# Designing a nanobody against a CheW-like domain

An arginine on a target loop gives this site its character: it puts a positive charge near a glutamate, beside strands rich in isoleucine and valine. The target is a CheW-like domain-containing protein from Clostridia. All structures and binding outcomes here are predictions, and none is measured in an assay.

Target: MQELLNHQYIVFQILDEKYALKILDIYEIIKLQKITTVSNTKGFLEGVINLRGKIVPIVNVHKRFGIPSYKISKSTRIVVVKPRDEMIGIIVDGVNQVVKFKDVQPSLDIVSGIEGTYFEGMGVTSEGVVNIMNIDKVLYEE

Starting nanobody: QVQLQESGGGLVQPGGSLRLSCAASGTIIRENTMGWYRQAPGKERELVASIFRSGDTVYAESVEGRFTISRDNVKNTLYLQMNSLKPEDTAMYYCRDFDYNSWGQGTQVTVSS

Predicted complex (target, then binder):
């Protein structure tokens, strides 16, 4: 928990909830672009994009979290992360701000209907709590 | 070789405004992720604002609504407009090009009555 307090985080939105990733883990944020679908992949993989000559897999976090519906808007973004030295994009409903949490609490077993294993903890802000995403669990775990 | 040169710092009273500039050479900042950092004495360097290749911007919570990052692609210059300055904004401000991991020399901003 104390390690999490030593980082700045980007806060983003999925549906009506706020989530965070360490800003050090963010490679790039881009506007939604056409995603080329690929067959025989996990249901939450939307497909790939061509980002300046590199093929980048795109994960739909709504599907990863089992959220039944989502709506694409002008605020929709792809957050590109580079875990394990591989670029992977995640679709989010919007990007809000950068924060440094004053306090972090353990994740609940269930967070808004989502298994708590997808989260590293809850960052406390003046406006409420923000769920700190465990990017490795979101992208690689079953 | 990427070079970044900050300017526009100085002494200002609380509530005042400053605009910092970062002139870039050896890179085209329109194509890069750029940012402003600051470091107060005895504190860690922190990100204040960033502008991504997409044009999207993010701000530290402590400056949201008061600071604006922008760029002039013709002059190849990054800006930080700082309004409603507070004593806690006192710091050395640095420009960073994320793509080349390059830093400027810094410009001092001091907010004091």
């Amino acid at each position: 928990m104390q390690e999490l307090l030593n980082h700045q985080y980007i806060v983003f939105q999925i549906l009506d909830e706020k989530y965070a990733l360490k800003i050090l883990d963010i490679y790039e944020i881009i506007k939604l672009q056409k995603i080329t679908t690929v067959s025989n992949t996990k249901g939450f993989l939307e497909g790939v994009i061509n980002l300046r000559g590199k093929i980048v897999p795109i994960v739909n976090v709504h599907k990863r979290f089992g959220i039944p519906s989502y709506k694409i808007s002008k605020s929709t973004r792809i957050v590109v992360v580079k875990p394990r030295d591989e670029m992977i994009g995640i679709i989010v409903d919007g990007v809000n701000q950068v924060v440094k949490f004053k306090d972090v609490q353990p994740s609940l077993d269930i967070v808004s209907g989502i298994e708590g294993t997808y989260f590293e903890g809850m960052g406390v802000t003046s406006e409420g709590v923000v769920n700190i995403m465990n990017i490795d669990k979101v992208l690689y775990e079953e | 070789q990427v070079q970044l040169q900050e300017s526009g710092g100085g002494l200002v009273q609380p509530g005042g405004s400053l605009r910092l500039s970062c002139a870039a050479s050896g890179t085209i900042i329109r194509e890069n992720t750029m940012g402003w950092y600051r470091q107060a004495p005895g504190k860690e360097r922190e990100l204040v604002a960033s502008i991504f290749r997409s044009g999207d911007t993010v701000y530290a919570e402590s400056v949201e609504g008061r600071f604006t990052i922008s760029r002039d692609n013709v002059k190849n210059t990054l800006y930080l407009q700082m309004n409603s300055l507070k004593p806690e904004d006192t710091a050395m401000y640095y420009c960073r090009d994320f793509d080349y991991n390059s830093w400027g020399q810094g410009t001092q901003v001091t907010v004091s009555s």

Numbering is sequential along each chain, with no antibody scheme applied. Mutations are always in the binder, and each trial is compared with the parent, the best design so far.

## Trial 1: Y59D

In silico, the Y59D variant's affinity is on par with the parent's. Binder position 59, in CDR2, hydrogen-bonds to target Val98 from backbone to backbone. Aspartate keeps that bond, suggesting the ring is dispensable. The parent stays.

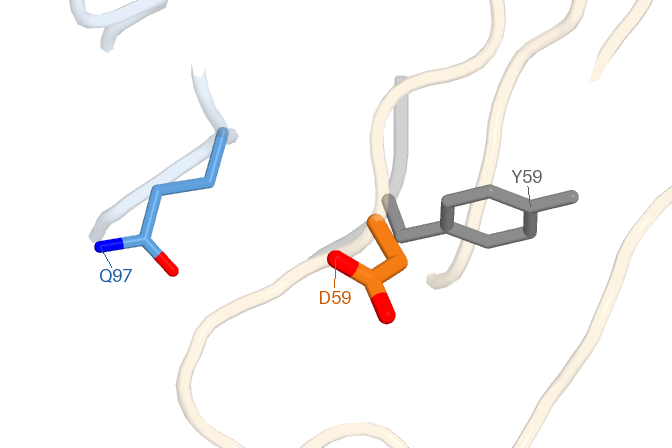
Y59D near target Gln97, with the old side chain gray, the new one orange and the target's residues blue. Only one of the repeated predictions is pictured each time, with dashes for its possible hydrogen bonds; the description keeps to bonds found in a majority of the models.

## Trial 2: R53K + S54F

I read R53K + S54F as a large loss in predicted binding. In CDR2, Arg53 forms a salt bridge with target Glu28, while Ser54 bonds to the backbone of target Ile29 and touches Ile30. The variant cannot be placed reliably, and neither mutation can be blamed alone.

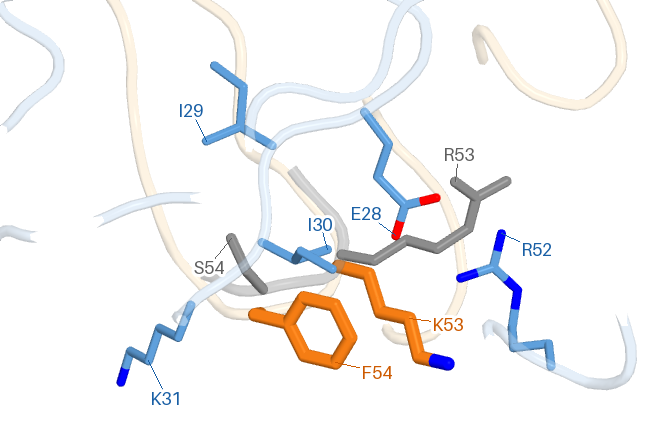
R53K + S54F overlaid on the parent's pose, near target Glu28, Ile29, Ile30 and Arg52.

## Trial 3: R30S

The R30S variant shows essentially unchanged predicted binding. Neither arginine nor serine at this CDR1 position contacts the target steadily, which probably explains the tolerance. Arg30 stays.

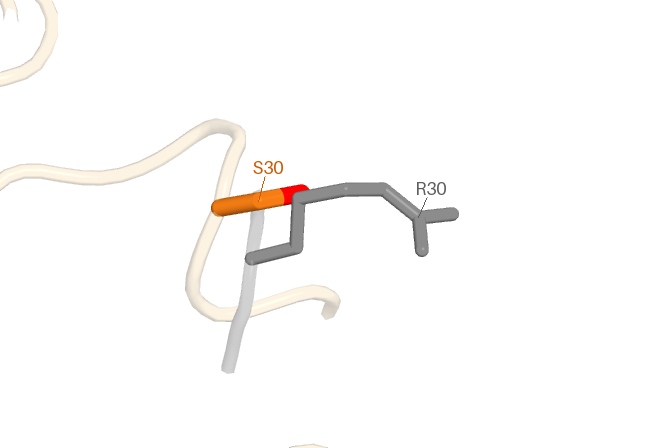
R30S, with no target residue close enough to draw.

## Trial 4: Y59W

With Y59W, the binder likely ranks below the parent. Tyrosine's bond to target Val98 needs only backbone atoms, yet the tryptophan variant has no dependable pose. The larger ring may be hard to accommodate.

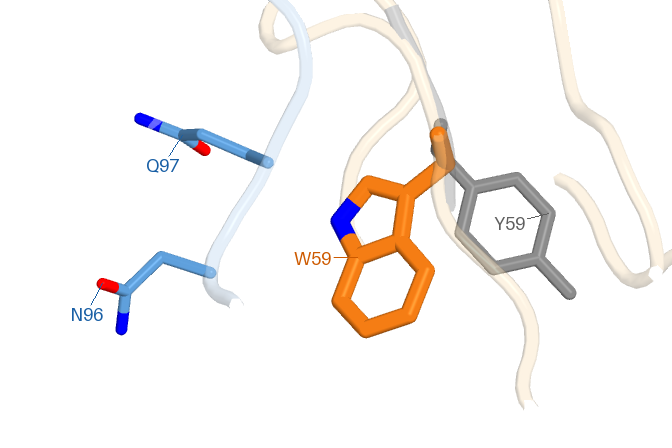
Y59W near target Asn96 and Gln97.

## Trial 5: V58A + Y59D

The binder with V58A + Y59D is predicted to underperform the parent, and its pose is uncertain. Val58, in CDR2, rests against target Ile10 and Val98. Since Y59D alone is neutral, the likely cause is alanine leaving that hydrophobic patch underfilled.

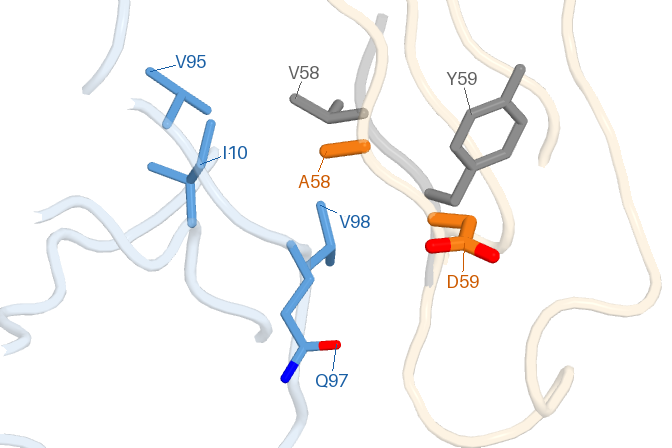
V58A + Y59D near target Ile10, Gln97 and Val98.

## Trial 6: V58N

Incorporating V58N is expected to reduce affinity sharply. No trustworthy pose emerges. Asparagine is close to valine in size, but its amide would probably lack hydrogen-bond partners against target Ile10 and Val98.

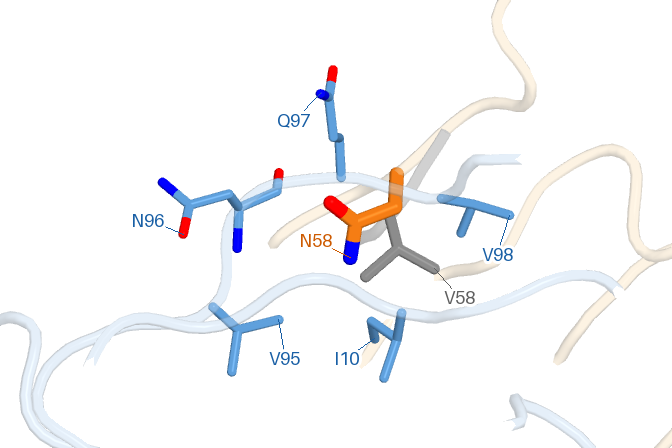
V58N near target Ile10 and Val98.

## Trial 7: R53D

Computed affinity declines with R53D, and the pose is unresolved. Arg53 attracts target Glu28 but sits near the like-charged target Arg52. Aspartate presumably just reverses the conflict, giving up the salt bridge and repelling Glu28.

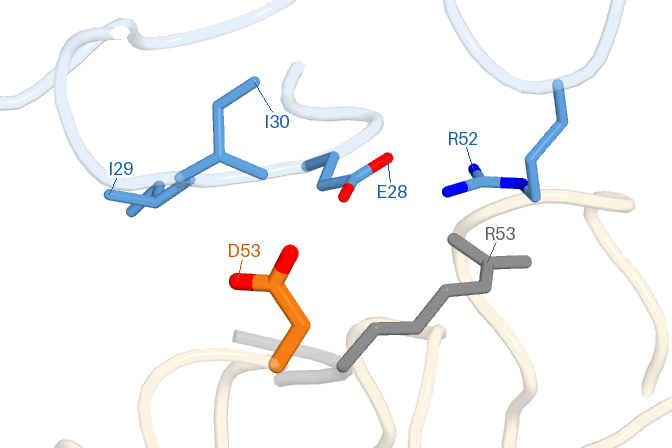
R53D near target Glu28 and Arg52.

## Trial 8: V58F

As I see the prediction, V58F is a loss for binding. Phenylalanine is hydrophobic like valine, but the variant finds no settled placement. The space against target Ile10 and Val98 appears to select for size too.

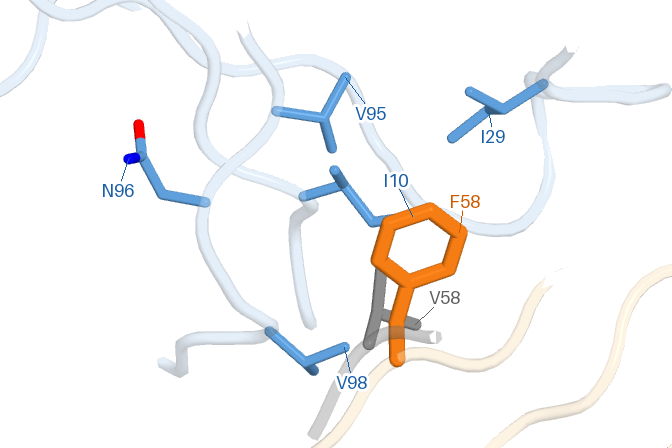
V58F near target Ile10, Val95 and Val98.

## Trial 9: R53Q

The R53Q variant shows improved predicted binding and becomes the parent. Glutamine gives up the salt bridge but touches target Glu28 and Ile30, and its backbone hydrogen-bonds to Glu28 and Ile29. A neutral side chain plausibly suits a spot flanked by both charges.

Elsewhere, binder Glu31 gains a bond to target Arg52, and binder Asp99 meets target Tyr27. Binder Tyr59 and Glu61 lose their backbone bonds to target Val98.

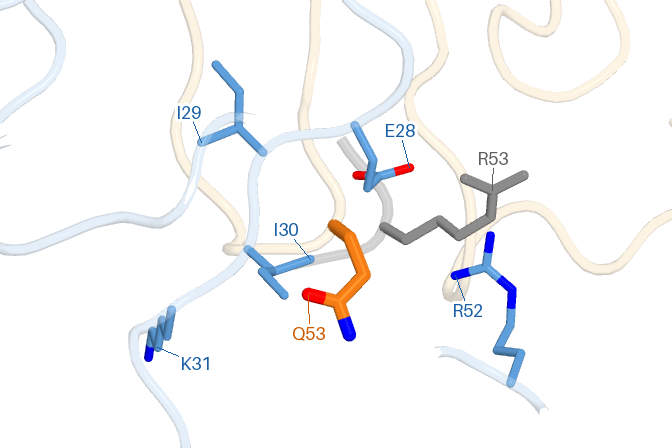
R53Q near target Glu28, Ile29, Ile30 and Arg52.

## Trial 10: F52L

With F52L, the binder likely ranks far below the parent. Phe52, in CDR2, lies against target Ile10 and Ile29. The leucine variant cannot be positioned with confidence, hinting that this surface needs a broad aromatic face.

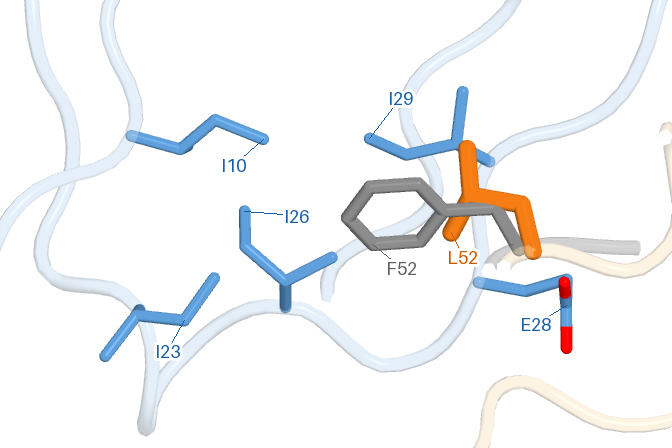
F52L overlaid on the parent's pose, near target Ile10 and Ile29.

## Trial 11: Y59W

The binder with Y59W, now alongside Gln53, is predicted to underperform the parent. Tyr59 only grazes target Val98, whereas tryptophan restores the backbone bond. However, binder Glu31 loses its bond to target Arg52, and binder Asp99 leaves target Tyr27. The bulkier ring may shift the whole binder unfavorably.

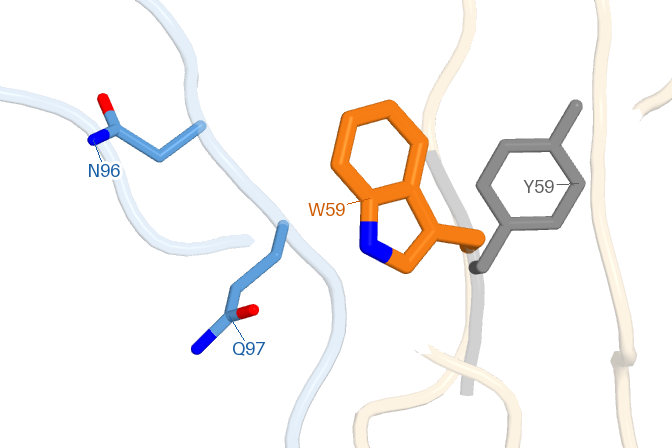
Y59W near target Asn96 and Gln97.

## Trial 12: E31K

Incorporating E31K should greatly reduce affinity, according to the model. Glu31, in CDR1, touches target Arg52 and bonds to it through its own backbone. The lysine variant has no reliable pose, perhaps because two positive charges would meet.

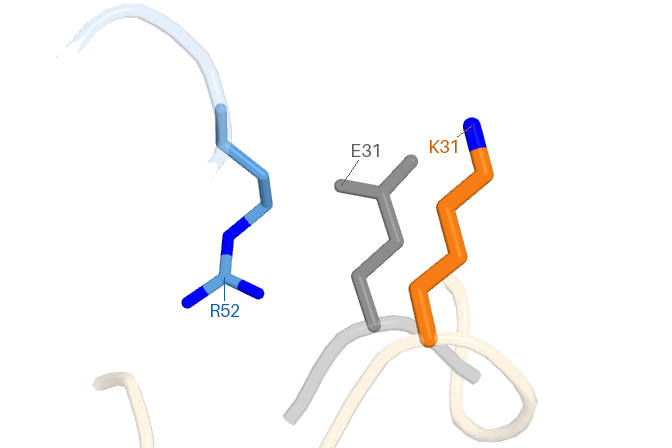
E31K near target Arg52.

## Trial 13: S54M

In silico, affinity falls steeply with S54M. Ser54 touches target Ile30 and shares a backbone bond with target Ile29, while methionine leaves the pose in doubt. So close an approach probably needs a small residue, which also fits the earlier result with R53K + S54F.

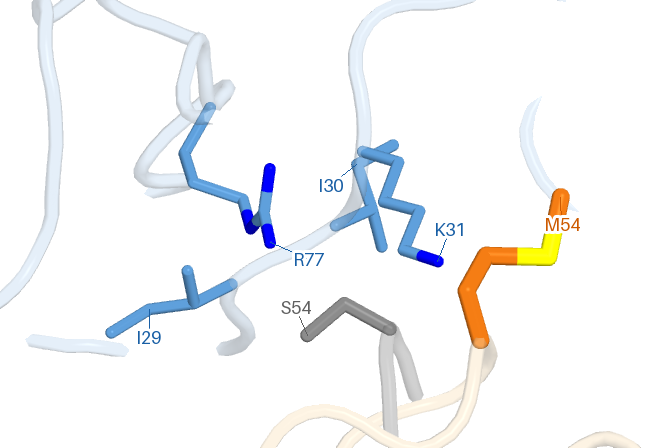
S54M near target Ile29 and Ile30.

## Trial 14: D99V

I take D99V to be a non-event for predicted binding. Asp99, in CDR3, touches target Tyr27 and forms a salt bridge with target Arg52, but lies near target Glu28. Valine merely brushes all three, so the lost attraction and relieved repulsion may cancel. Asp99 stays.

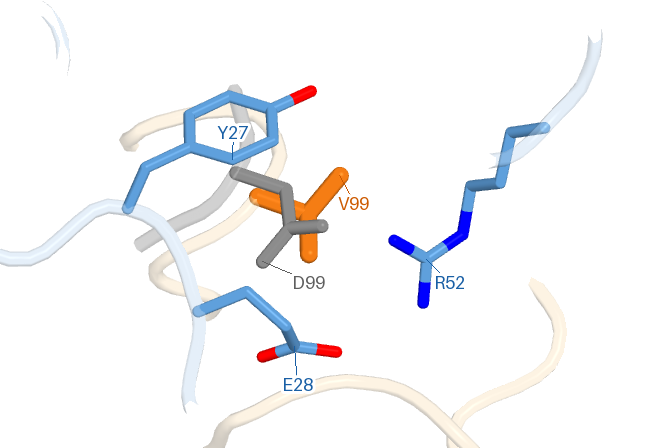
D99V near target Tyr27, Glu28 and Arg52.

## Trial 15: F52W

The F52W variant shows much better predicted binding and becomes the parent. Tryptophan keeps the contacts with target Ile10 and Ile29 and extends to Ile26 and Glu28. Binder Asp56 also settles against target Arg77 and Val95. Wider coverage likely outweighs the losses, which include binder Glu31's bond to target Arg52.

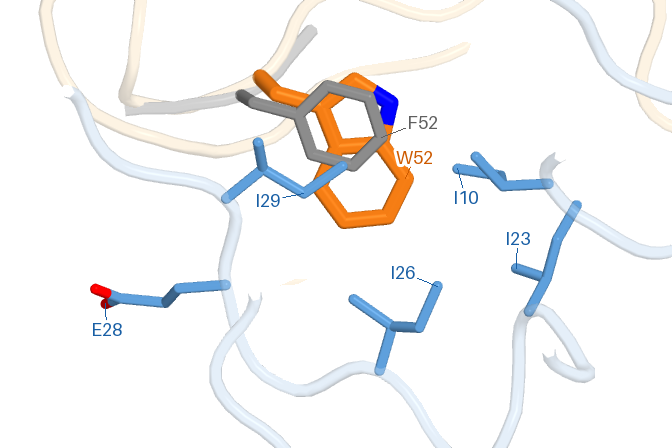
F52W near target Ile10, Ile26, Glu28 and Ile29.

## Trial 16: D56E

With D56E, the binder likely ranks far below the parent. This CDR2 position keeps its salt bridge with target Arg77, but glutamate trades target Val95 for Ile29 and Lys31. Binder Ser54 loses its backbone bond to target Ile29. The longer acid may displace the loop, though the contacts do not fully explain so large a drop.

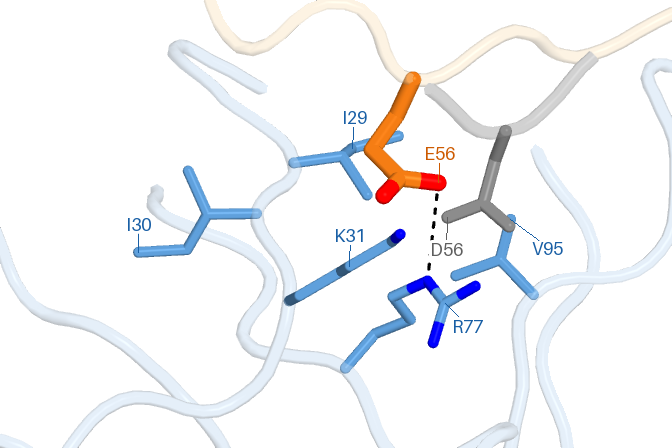
D56E near target Ile29, Lys31, Arg77 and Val95.

## Trial 17: W52F + D56Y

The binder with W52F + D56Y is predicted to outbind the parent and replaces it. Phe52 leaves target Ile10 and spans target Ile26, Tyr27, Glu28 and Ile29. Tyr56 gives up the salt bridge and the target Val95 contact to lie against target Ile29 and Arg77. Binder Gln53 gains a hydrogen bond to target Arg52. Ser54 again loses its backbone-to-backbone bond, so that loss alone cannot be decisive.

This design differs from the lower-ranked trial 9 design only by D56Y, so tyrosine appears to help alongside Phe52. Whether W52F itself helps is unknown.

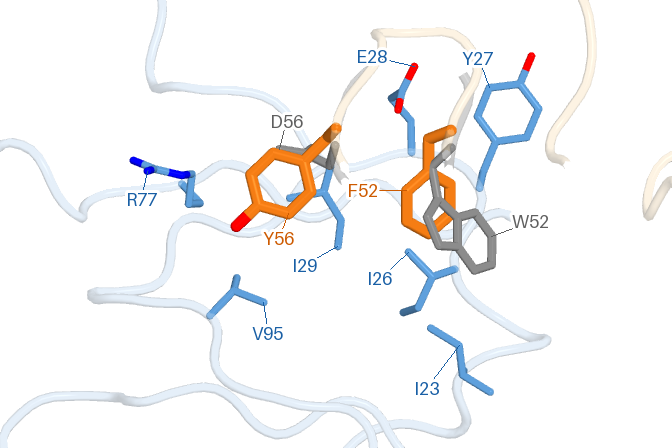
W52F + D56Y, with the old binder overlaid on the new pose, near target Ile26, Glu28, Ile29 and Arg77.

## Trial 18: Y56W

Incorporating Y56W is expected to reduce affinity greatly. Tryptophan touches target Ile29 and Arg77 just as tyrosine does, so the contacts leave the result unexplained. Tyr56 stays.

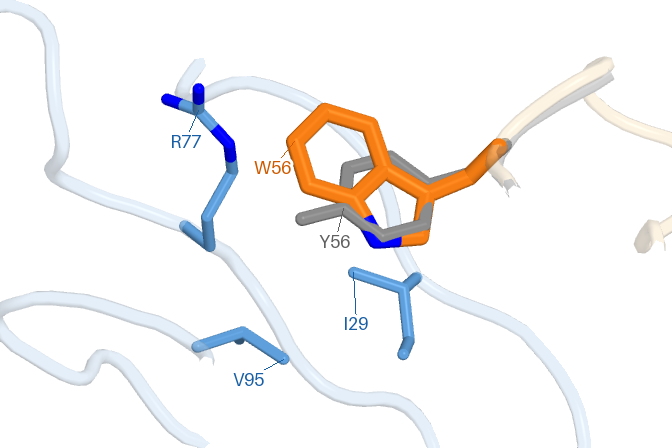
Y56W near target Ile29, Arg77 and Val95.

## What the target wants

The best design comes from trial 17 and carries R53Q + D56Y relative to the start. It is predicted to bind far better, with a confidently modelled interface.

Final nanobody: QVQLQESGGGLVQPGGSLRLSCAASGTIIRENTMGWYRQAPGKERELVASIFQSGYTVYAESVEGRFTISRDNVKNTLYLQMNSLKPEDTAMYYCRDFDYNSWGQGTQVTVSS

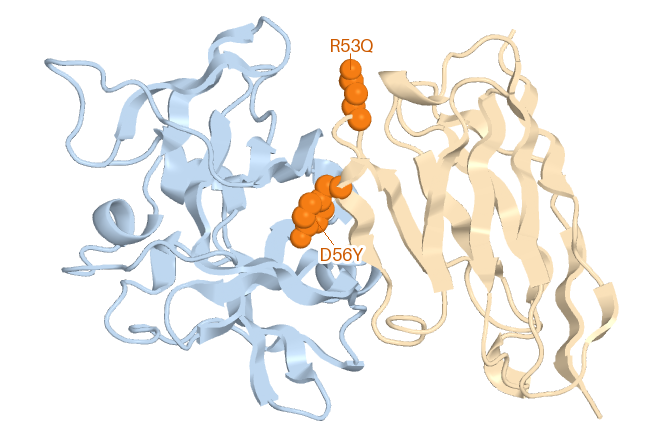
The final complex, with the target pale blue, the binder pale orange and the side chains that differ from the start as orange spheres.

The predictions favor an interface carried by CDR2. Binder position 52 wants an aromatic ring over target Ile26 to Ile29. Position 53 favors neutral glutamine near the opposing charges of target Glu28 and Arg52. Position 54 suits a small serine, which bonds to target Glu28 and the Ile29 backbone. Position 56 favors tyrosine against target Ile29 and Arg77, at least alongside Phe52. Position 58 wants valine's compact hydrophobic shape against target Ile10 and Val98.

Around this core, binder Tyr59 and Glu61 make backbone bonds to target Val98. The framework adds Leu47 against target Ile23 and a salt bridge from Glu44 to target Lys100, though no trial tests either.

The predictions argue against lysine at binder position 31, leucine at 52, aspartate at 53 and bulk at 54. They also disfavor glutamate or tryptophan at 56, a smaller, larger or polar residue at 58, and tryptophan at 59.